# Designing a minibinder for a MarR family regulator

Our target is a MarR family winged helix-turn-helix transcriptional regulator from an unclassified Hydrogenophaga.

Target sequence: MAPSEPRPASAVEATPTRVPEDFLGYVVRRSSMAITERFQARMQRHGLRPLTFTVLLLIRGQPGITSSQLCSLLDLQSSNVVGLIRELESRGLVGRQDHPQDRRAWGLRLQPEGEELLAAAEPDACAADAEAMPHLTPAELSTLRQLMCKGLGLAGRPAP

Starting binder sequence: EPDASGRYWRRGGPAQEYLFRYMSRYMDRFLAQKNPDKDLARSMLKHIEKRKPYLSPSQRKEFEKYEERLRKALQ

This is the structural model for those sequences.
């Protein structure tokens, strides 16, 4: 009995049947959908969407950033970025640096209302990430974000 | 709503205190610059006026000090 002795699987039998979760693209897409859903639910009262929130963060991080630089960073068409900027300007969140000599060189900065809105909204953004990934600890969520940043060549800042 | 964060100022409590401290640090950093932008300083003065009704007496005294410093930056 040695009759119940296991036999080695053949190379064909050892090849696993793949499911969608074995592919990073599928898992990332599902994760993005979950995060976006939670973000939209929490950010509705701020009138923010993932893209407008990201634009505000980029402007705060680089005062004077131009619409051309935003197009490049976000891989967006000029018309999309112009519309986003006009929306944020109409809400008093973003203003332009005054460069009377060369209007093409002038850039964007946050108004005090934009700074305040980001401060109020950032805890909701963090909560949305945690709610989208309820089976991860905060440490695991931070590691996930850092690994994804590393894979994309972004500066992945550690969390607490 | 055009003043989305205004609700936290009206509600008071920990959220209002958080925003008060955040905006105070922001104004400190702004005023520490060598040549603070005058248009932004004017915008900060308008923003302070908008928040004044919701400040405690001690918070109001602190923001009034920032108003004085912002006005000096405008000359």
């Amino acid at each position: 009995m040695a009759p119940s002795e296991p036999r080695p699987a053949s190379a064909v039998e050892a090849t696993p049947t793949r499911v969608p979760e074995d592919f990073l693209g599928y898992v990332v897409r599902r994760s993005s959908m979950a995060i976006t859903e939670r973000f939209q639910a929490r950010m509705q009262r701020h009138g923010l969407r993932p893209l407008t929130f990201t634009v505000l963060l980029l402007i705060r991080g680089q005062p004077g950033i131009t619409s051309s630089q935003l197009c490049s960073l976000l891989d967006l068409q000029s018309s999309n970025v112009v519309g986003l900027i006009r929306e944020l300007e109409s809400r008093g969140l973003v203003g332009r640096q005054d460069h009377p000599q060369d209007r093409r060189a002038w850039g964007l900065r946050l108004q005090p209302e934009g700074e305040e809105l980001l401060a109020a909204a950032e805890p909701d953004a963090c909560a949305a990430d945690a709610e989208a990934m309820p089976h991860l600890t905060p440490a695991e969520l931070s590691t996930l974000r850092q690994l994804m940043c590393k894979g994309l060549g972004l500066a992945g800042r550690p969390a607490p | 709503e055009p003043d989305a964060s205004g609700r936290y100022w009206r509600r008071g409590g920990p959220a209002q205190e958080y925003l008060f401290r955040y905006m105070s640090r922001y104004m400190d950093r702004f005023l520490a610059q060598k040549n603070p932008d005058k248009d932004l300083a004017r915008s900060m003065l308008k923003h302070i006026e908008k928040r004044k009704p919701y400040l405690s007496p001690s918070q109001r005294k602190e923001f009034e000090k920032y108003e004085e410093r912002l006005r000096k930056a405008l000359q």

Every structure and outcome here is a model's prediction, plausible but never checked by experiment.

## 1. Tyr8Asp/Trp9Asn/Ser43Phe

The starting binder is our first template, the best design so far. In its opening loop, Tyr8 rests on the target's His46 and Ala120, and Trp9 hydrogen-bonds to the target's Glu116. Ser43, in helix 2, hydrogen-bonds to the target's Gln111.

Against the target, this form is predicted to perform far worse than the template. The model finds no reliable pose. Losing the aromatic rings could be responsible, as could crowding from Phe43.

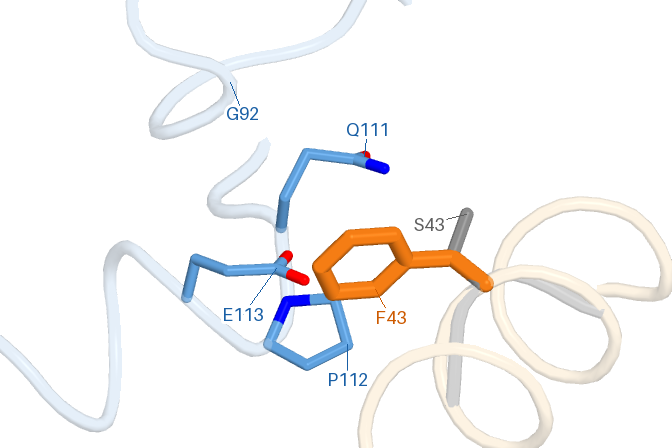
Ser43Phe overlaid on the template's pose near target Gln111 and Pro112, with the old side chain gray, the new one orange and target residues blue. Each close-up shows one of several predicted models, with close polar atoms joined by dashes; the description keeps to bonds found in a majority of the models.

## 2. Trp9Met/Tyr22Arg/Tyr26Val

Here we replace Trp9, the partner of target Glu116, and two tyrosines in helix 1. Both lie against the target's Glu115, and Tyr22 hydrogen-bonds to it and to target Arg60.

This variant is predicted to be a much worse binder, again without a dependable pose. Three aromatic side chains disappear together, so we cannot say which loss matters.

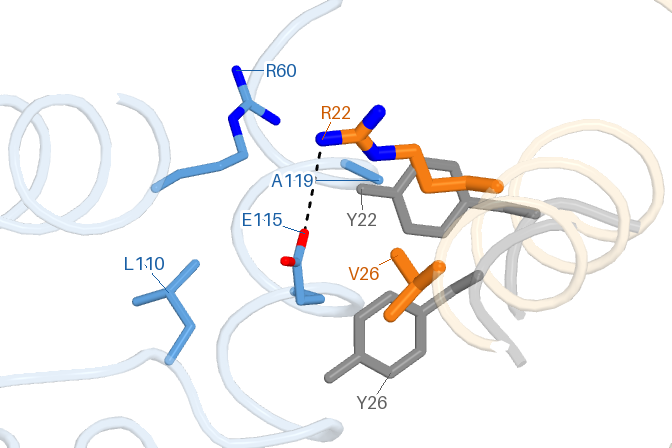
Tyr22Arg and Tyr26Val with target Arg60, Leu110, Glu115 and Ala119.

## 3. Glu1Ser/Tyr22His/Met23Gln

The binder's Glu1 only grazes target Arg91. Tyr22 reaches target Arg60 and Glu115, while its neighbor Met23 sits on target Pro112 and Glu116.

After these substitutions, predicted affinity is far lower, and the placement is uncertain. Polar glutamine may be a poor replacement for methionine against a proline ring, though the shorter His22 could also contribute.

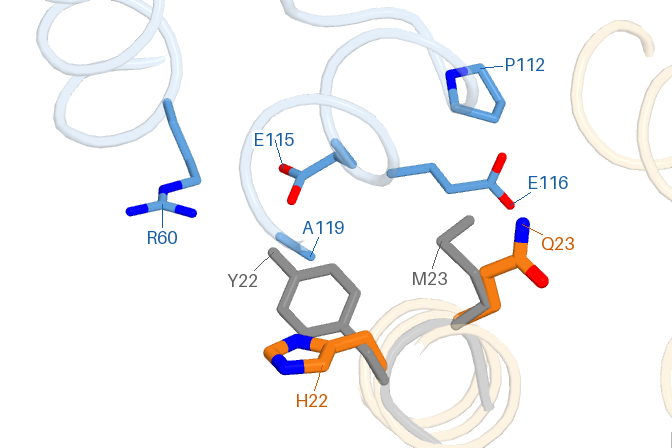
Tyr22His and Met23Gln overlaid on the template's pose near target Arg60, Pro112, Glu115 and Glu116.

## 4. Tyr22Arg/Lys34Glu/His47Phe

We return to Tyr22, beside target Glu115, and add loop residue Lys34, which has no lasting target contact. His47, in helix 2, lies across target Pro112, Glu113 and Glu116, hydrogen-bonding to both glutamates.

The variant is predicted to associate more readily and becomes our template. Arg22 forms salt bridges with target Glu115 and Glu122, despite the nearby positive Arg60. Phe47 keeps the packing without the hydrogen bonds, and Glu34 stays clear. The binder's Tyr8 also gains a hydrogen bond to target His46, while Ser5 releases target Glu116. Charge pairing and packing plausibly help, but no single substitution can take the credit.

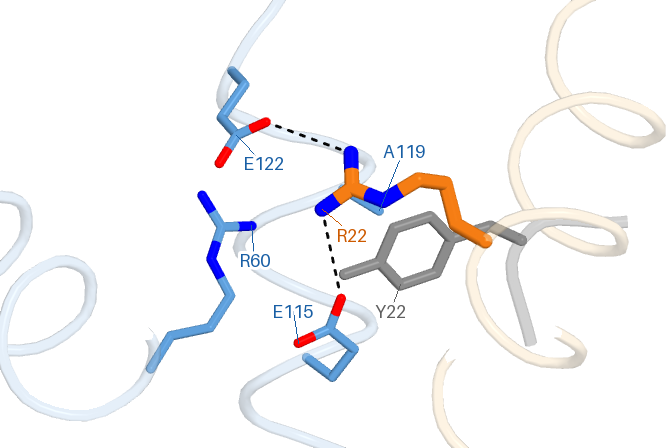
Tyr22Arg with target Arg60, Glu115, Ala119 and Glu122.

## 5. Arg7Glu/Arg51Tyr

Now consider two binder arginines. Arg7, in the opening loop, hydrogen-bonds to the backbone of target Arg45. Arg51, in helix 2, forms a salt bridge with target Glu116.

Against the target, this form is expected to perform far worse than the template. No convincing pose emerges. Removing positive charge and adding negative charge probably suits this glutamate-rich surface poorly.

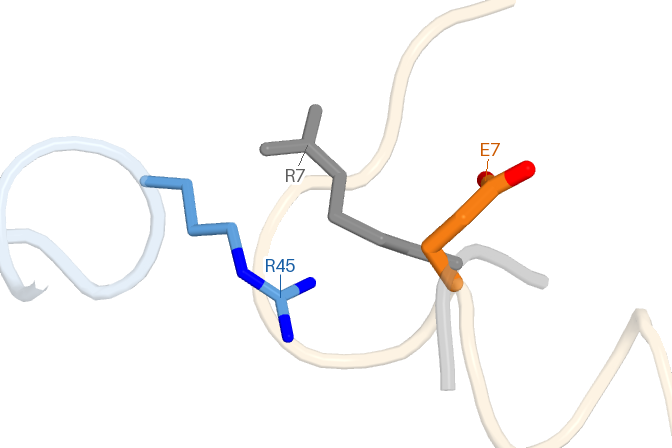
Arg7Glu overlaid on the template's pose beside target Arg45.

## 6. Tyr8His/Arg51Leu

In the template, Tyr8 spans the target's His46, Glu116, Leu117 and Ala120, and Arg51 pairs with that same glutamate.

The model makes this variant a much worse binder. His8 retains only target Ala120, and Leu51 makes no lasting contact. The binder's Arg29 picks up target Glu115 as Arg22 loses it. The likely trouble is that loop packing and the bridge to Glu116 go together.

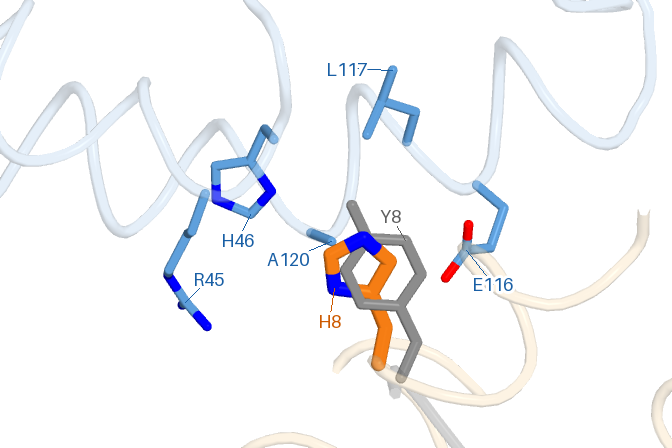
Tyr8His with target His46, Glu116, Leu117 and Ala120.

## 7. Arg22Phe/Phe47Tyr/Arg51Leu

Arg22 and Arg51 supply salt bridges to the target's glutamates, and Phe47 covers the target's Pro112, Glu113 and Glu116.

After these substitutions, computed affinity is far lower, with no trustworthy pose. Neither phenylalanine nor leucine can pair with a carboxylate, which offers an explanation, although the added hydroxyl of Tyr47 remains a possible contributor.

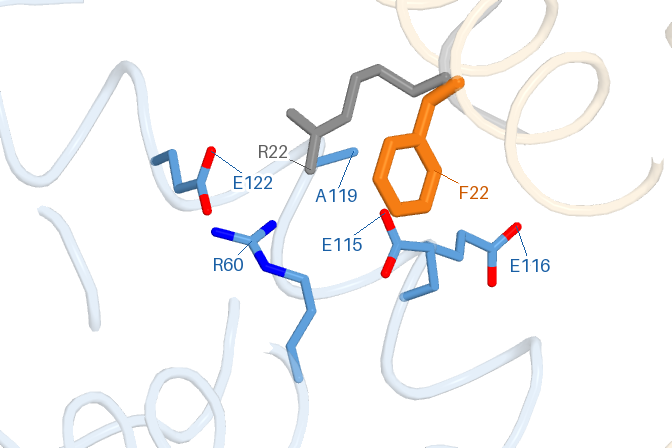
Arg22Phe overlaid on the template's pose near target Arg60, Glu115, Ala119 and Glu122.

## 8. Tyr8Arg/Arg22Asn/Arg51His

Next we move the charge around, replacing Tyr8, which lies against target His46 and Leu117, and the glutamate partners Arg22 and Arg51.

This variant is predicted to associate less readily than the template. Arg8 bridges to target Glu116 but gives up His46 and Leu117. Asn22 keeps only target Ala119, and His51 has no steady partner. The new bridge apparently cannot repay those losses.

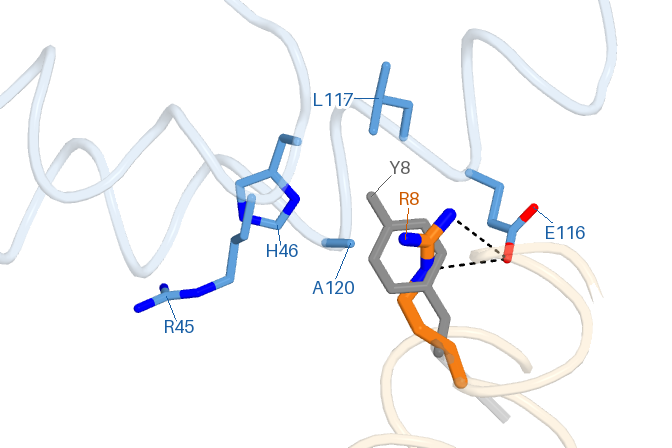
Tyr8Arg with target His46, Glu116, Leu117 and Ala120.

## 9. Leu19Phe/Met23Ser

These positions are a turn apart on helix 1. Leu19 leans on target Glu116, and Met23 on target Pro112, Glu115 and Glu116.

Against the target, this form is predicted to perform far worse. The model cannot place it reliably. Serine may leave a gap where methionine sat, and phenylalanine may fit awkwardly next door.

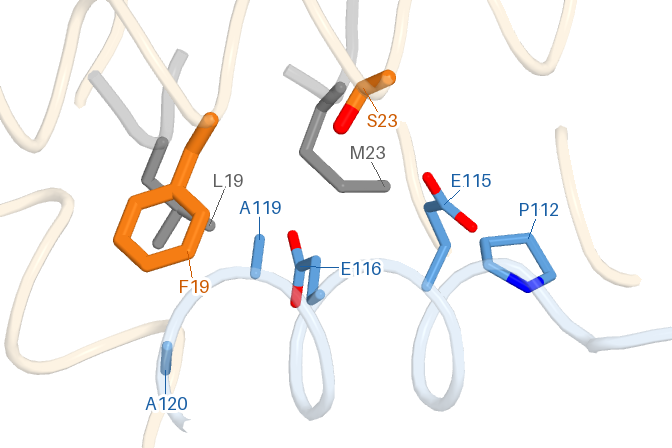
Leu19Phe and Met23Ser with target Pro112, Glu115, Glu116 and Ala119.

## 10. Arg7Tyr/Leu40Tyr

Arg7 holds the backbone of target Arg45, while Leu40, in helix 2, rests against target Arg109 and Gln111.

This variant is predicted to be about as good a binder as the template, which we keep. Tyr40 extends its packing to target Leu110 and Pro112 and hydrogen-bonds to the Leu110 backbone, a bond the binder's Tyr26 now loses. Tyr7 merely brushes target Arg45. Gains and losses may simply cancel.

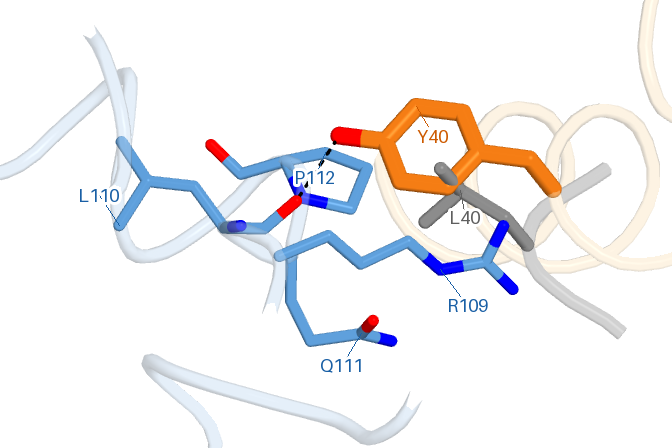
Leu40Tyr with target Arg109, Leu110, Gln111 and Pro112.

## 11. Ser5Pro/Tyr26Val

Ser5, in the opening loop, has no steady target contact. Tyr26 packs against target Pro112 and Glu115 and hydrogen-bonds to the backbone of target Leu110.

After these substitutions, predicted affinity is higher, and this design becomes the template. Yet Val26 touches only target Glu115, and Pro5 has no lasting partner. Elsewhere, the binder's Asp3 gains a salt bridge to target Arg91, and Tyr18 and Leu19 engage target Ala119, while Arg22 loses target Glu115. Perhaps proline stiffens the loop, or valine lets the helix settle differently.

Notice that Arg22 and Val26 both appeared in design 2. That casts suspicion on Trp9Met there, although the backgrounds differ.

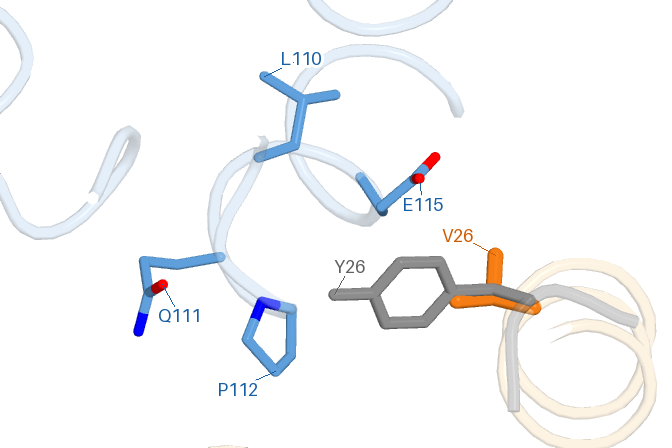
Tyr26Val with target Leu110, Gln111, Pro112 and Glu115.

## 12. Arg7Phe/Leu19Asn

In our new template, Arg7 still bonds to the backbone of target Arg45, and Leu19 sits against target Glu116 and Ala119.

The variant is expected to associate less readily. Phe7 and Asn19 only skim those partners, and the binder's Tyr18 loses its bond to the target's Ala119 backbone. Since an aromatic residue at position 7 seemed tolerable in design 10, lost nonpolar packing at 19 is a reasonable suspect.

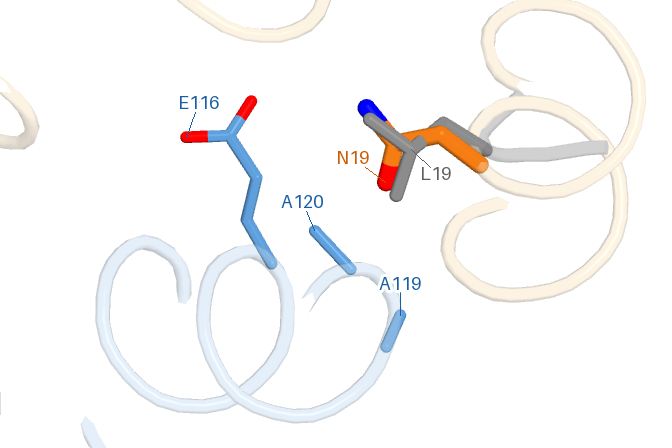
Leu19Asn with target Glu116, Ala119 and Ala120.

## 13. Arg7Met/Leu19Phe

We revisit the same pair, Arg7 at target Arg45 and Leu19 at target Glu116 and Ala119, with nonpolar replacements for both.

Against the target, this form is predicted to perform worse than the template. Met7 makes only glancing contact, and Phe19 shifts onto target Ala119 and Ala120. The binder's Tyr8 loses packing with target His46 and Leu117, and Asp3 loses its salt bridge. Either substitution could be unsettling the loop.

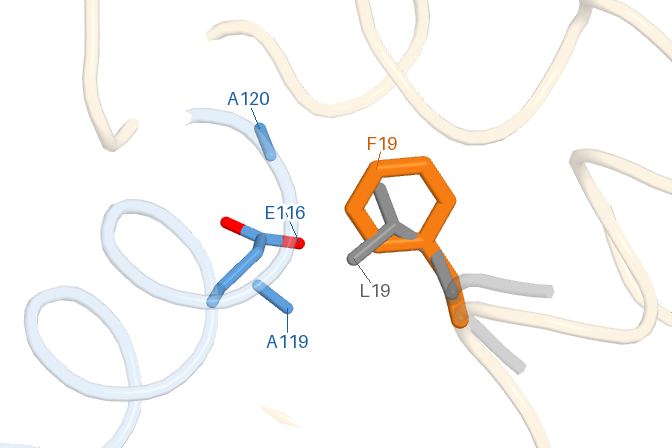
Leu19Phe with target Glu116, Ala119 and Ala120.

## 14. Asp3Ser/Met44Phe/Phe47Leu

Asp3 pairs with target Arg91. In helix 2, Met44 and Phe47 both cover target Pro112, and Phe47 also reaches target Glu113 and Glu116.

This variant is a worse binder in the model. Ser3 loses the salt bridge, Phe44 finds no additional partner, and Leu47 falls short of target Glu116, which Tyr8 also stops packing against. The lost bridge and reduced coverage may both count.

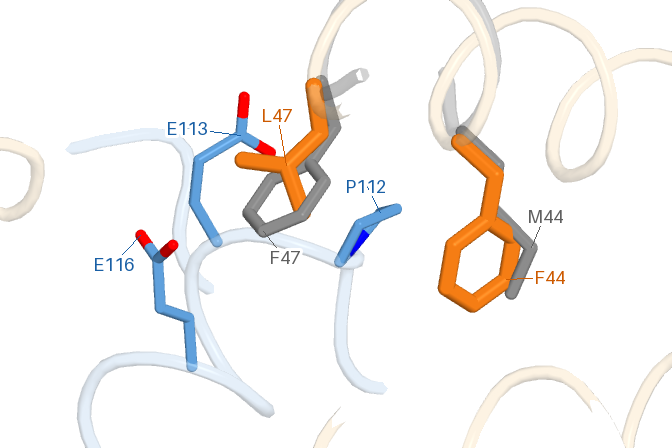
Phe47Leu and Met44Phe with target Pro112, Glu113 and Glu116.

## 15. Asp37Ser/Asp39Thr/Arg51Leu

The binder's Asp37, in the connecting loop, and Asp39, in helix 2, both sit near the like-charged target Asp98. Asp37 also bridges to target Arg109, as Arg51 does to target Glu116.

After these substitutions, predicted affinity is far lower, and no pose is convincing. Any relief from repulsion is presumably outweighed by the lost salt bridges.

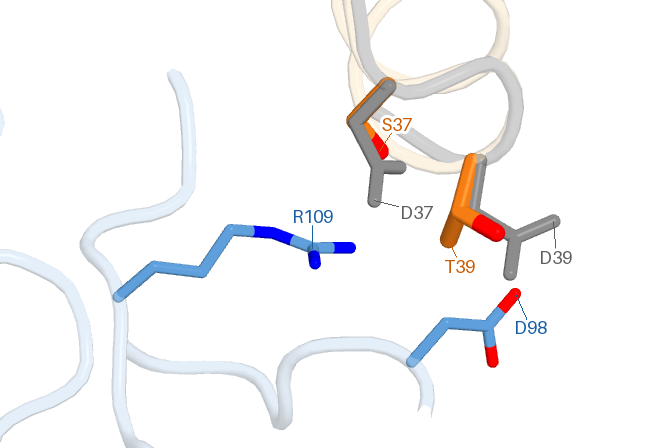
Asp39Thr and Asp37Ser overlaid on the template's pose near target Asp98 and Arg109.

## 16. Met23Phe/Phe47Trp

Here we enlarge two binder residues, Met23 and Phe47, that both press on the target's Pro112 and Glu116.

This variant is predicted to associate much less readily than the template. Trp47 keeps its packing and adds a hydrogen bond to target Glu116, but Phe23 and Leu19 lose that residue, and Tyr18 loses its backbone bond. The larger rings may crowd helix 1, though the contacts alone hardly explain so large a drop.

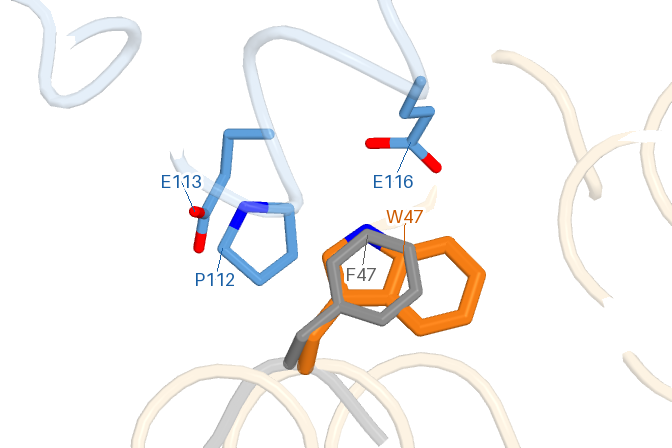
Phe47Trp with target Pro112, Glu113 and Glu116.

## What this target wants

The best design overall is design 11, which carries Ser5Pro/Tyr22Arg/Tyr26Val/Lys34Glu/His47Phe and has a confidently predicted interface.

Final binder sequence: EPDAPGRYWRRGGPAQEYLFRRMSRVMDRFLAQENPDKDLARSMLKFIEKRKPYLSPSQRKEFEKYEERLRKALQ

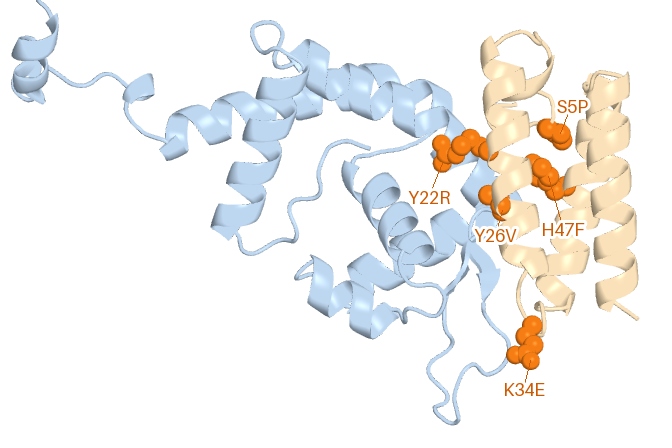
The final complex, with the target pale blue, the binder pale orange and side chains that differ from the start as orange spheres.

The predictions favor a binder that covers the target's helix from Pro112 to Ala120, with Glu116 at the center. That means aromatic Tyr8 and Trp9 in the loop, nonpolar Leu19 and Met23 in helix 1, and Met44 and Phe47 over the target's proline. Around this packing, they favor complementary charges: binder Arg51 for target Glu116, Arg22 for target Glu122, and Asp3 and Asp37 for target Arg91 and Arg109. Valine suffices at binder position 26, and positions 7 and 40 appear more forgiving.

The predictions argue against replacing Arg51, giving up the loop's aromatic rings, or putting either polar residues or phenylalanine at positions 19 and 23. Every design that did so fared worse, but each carried several substitutions, so these preferences remain inferences.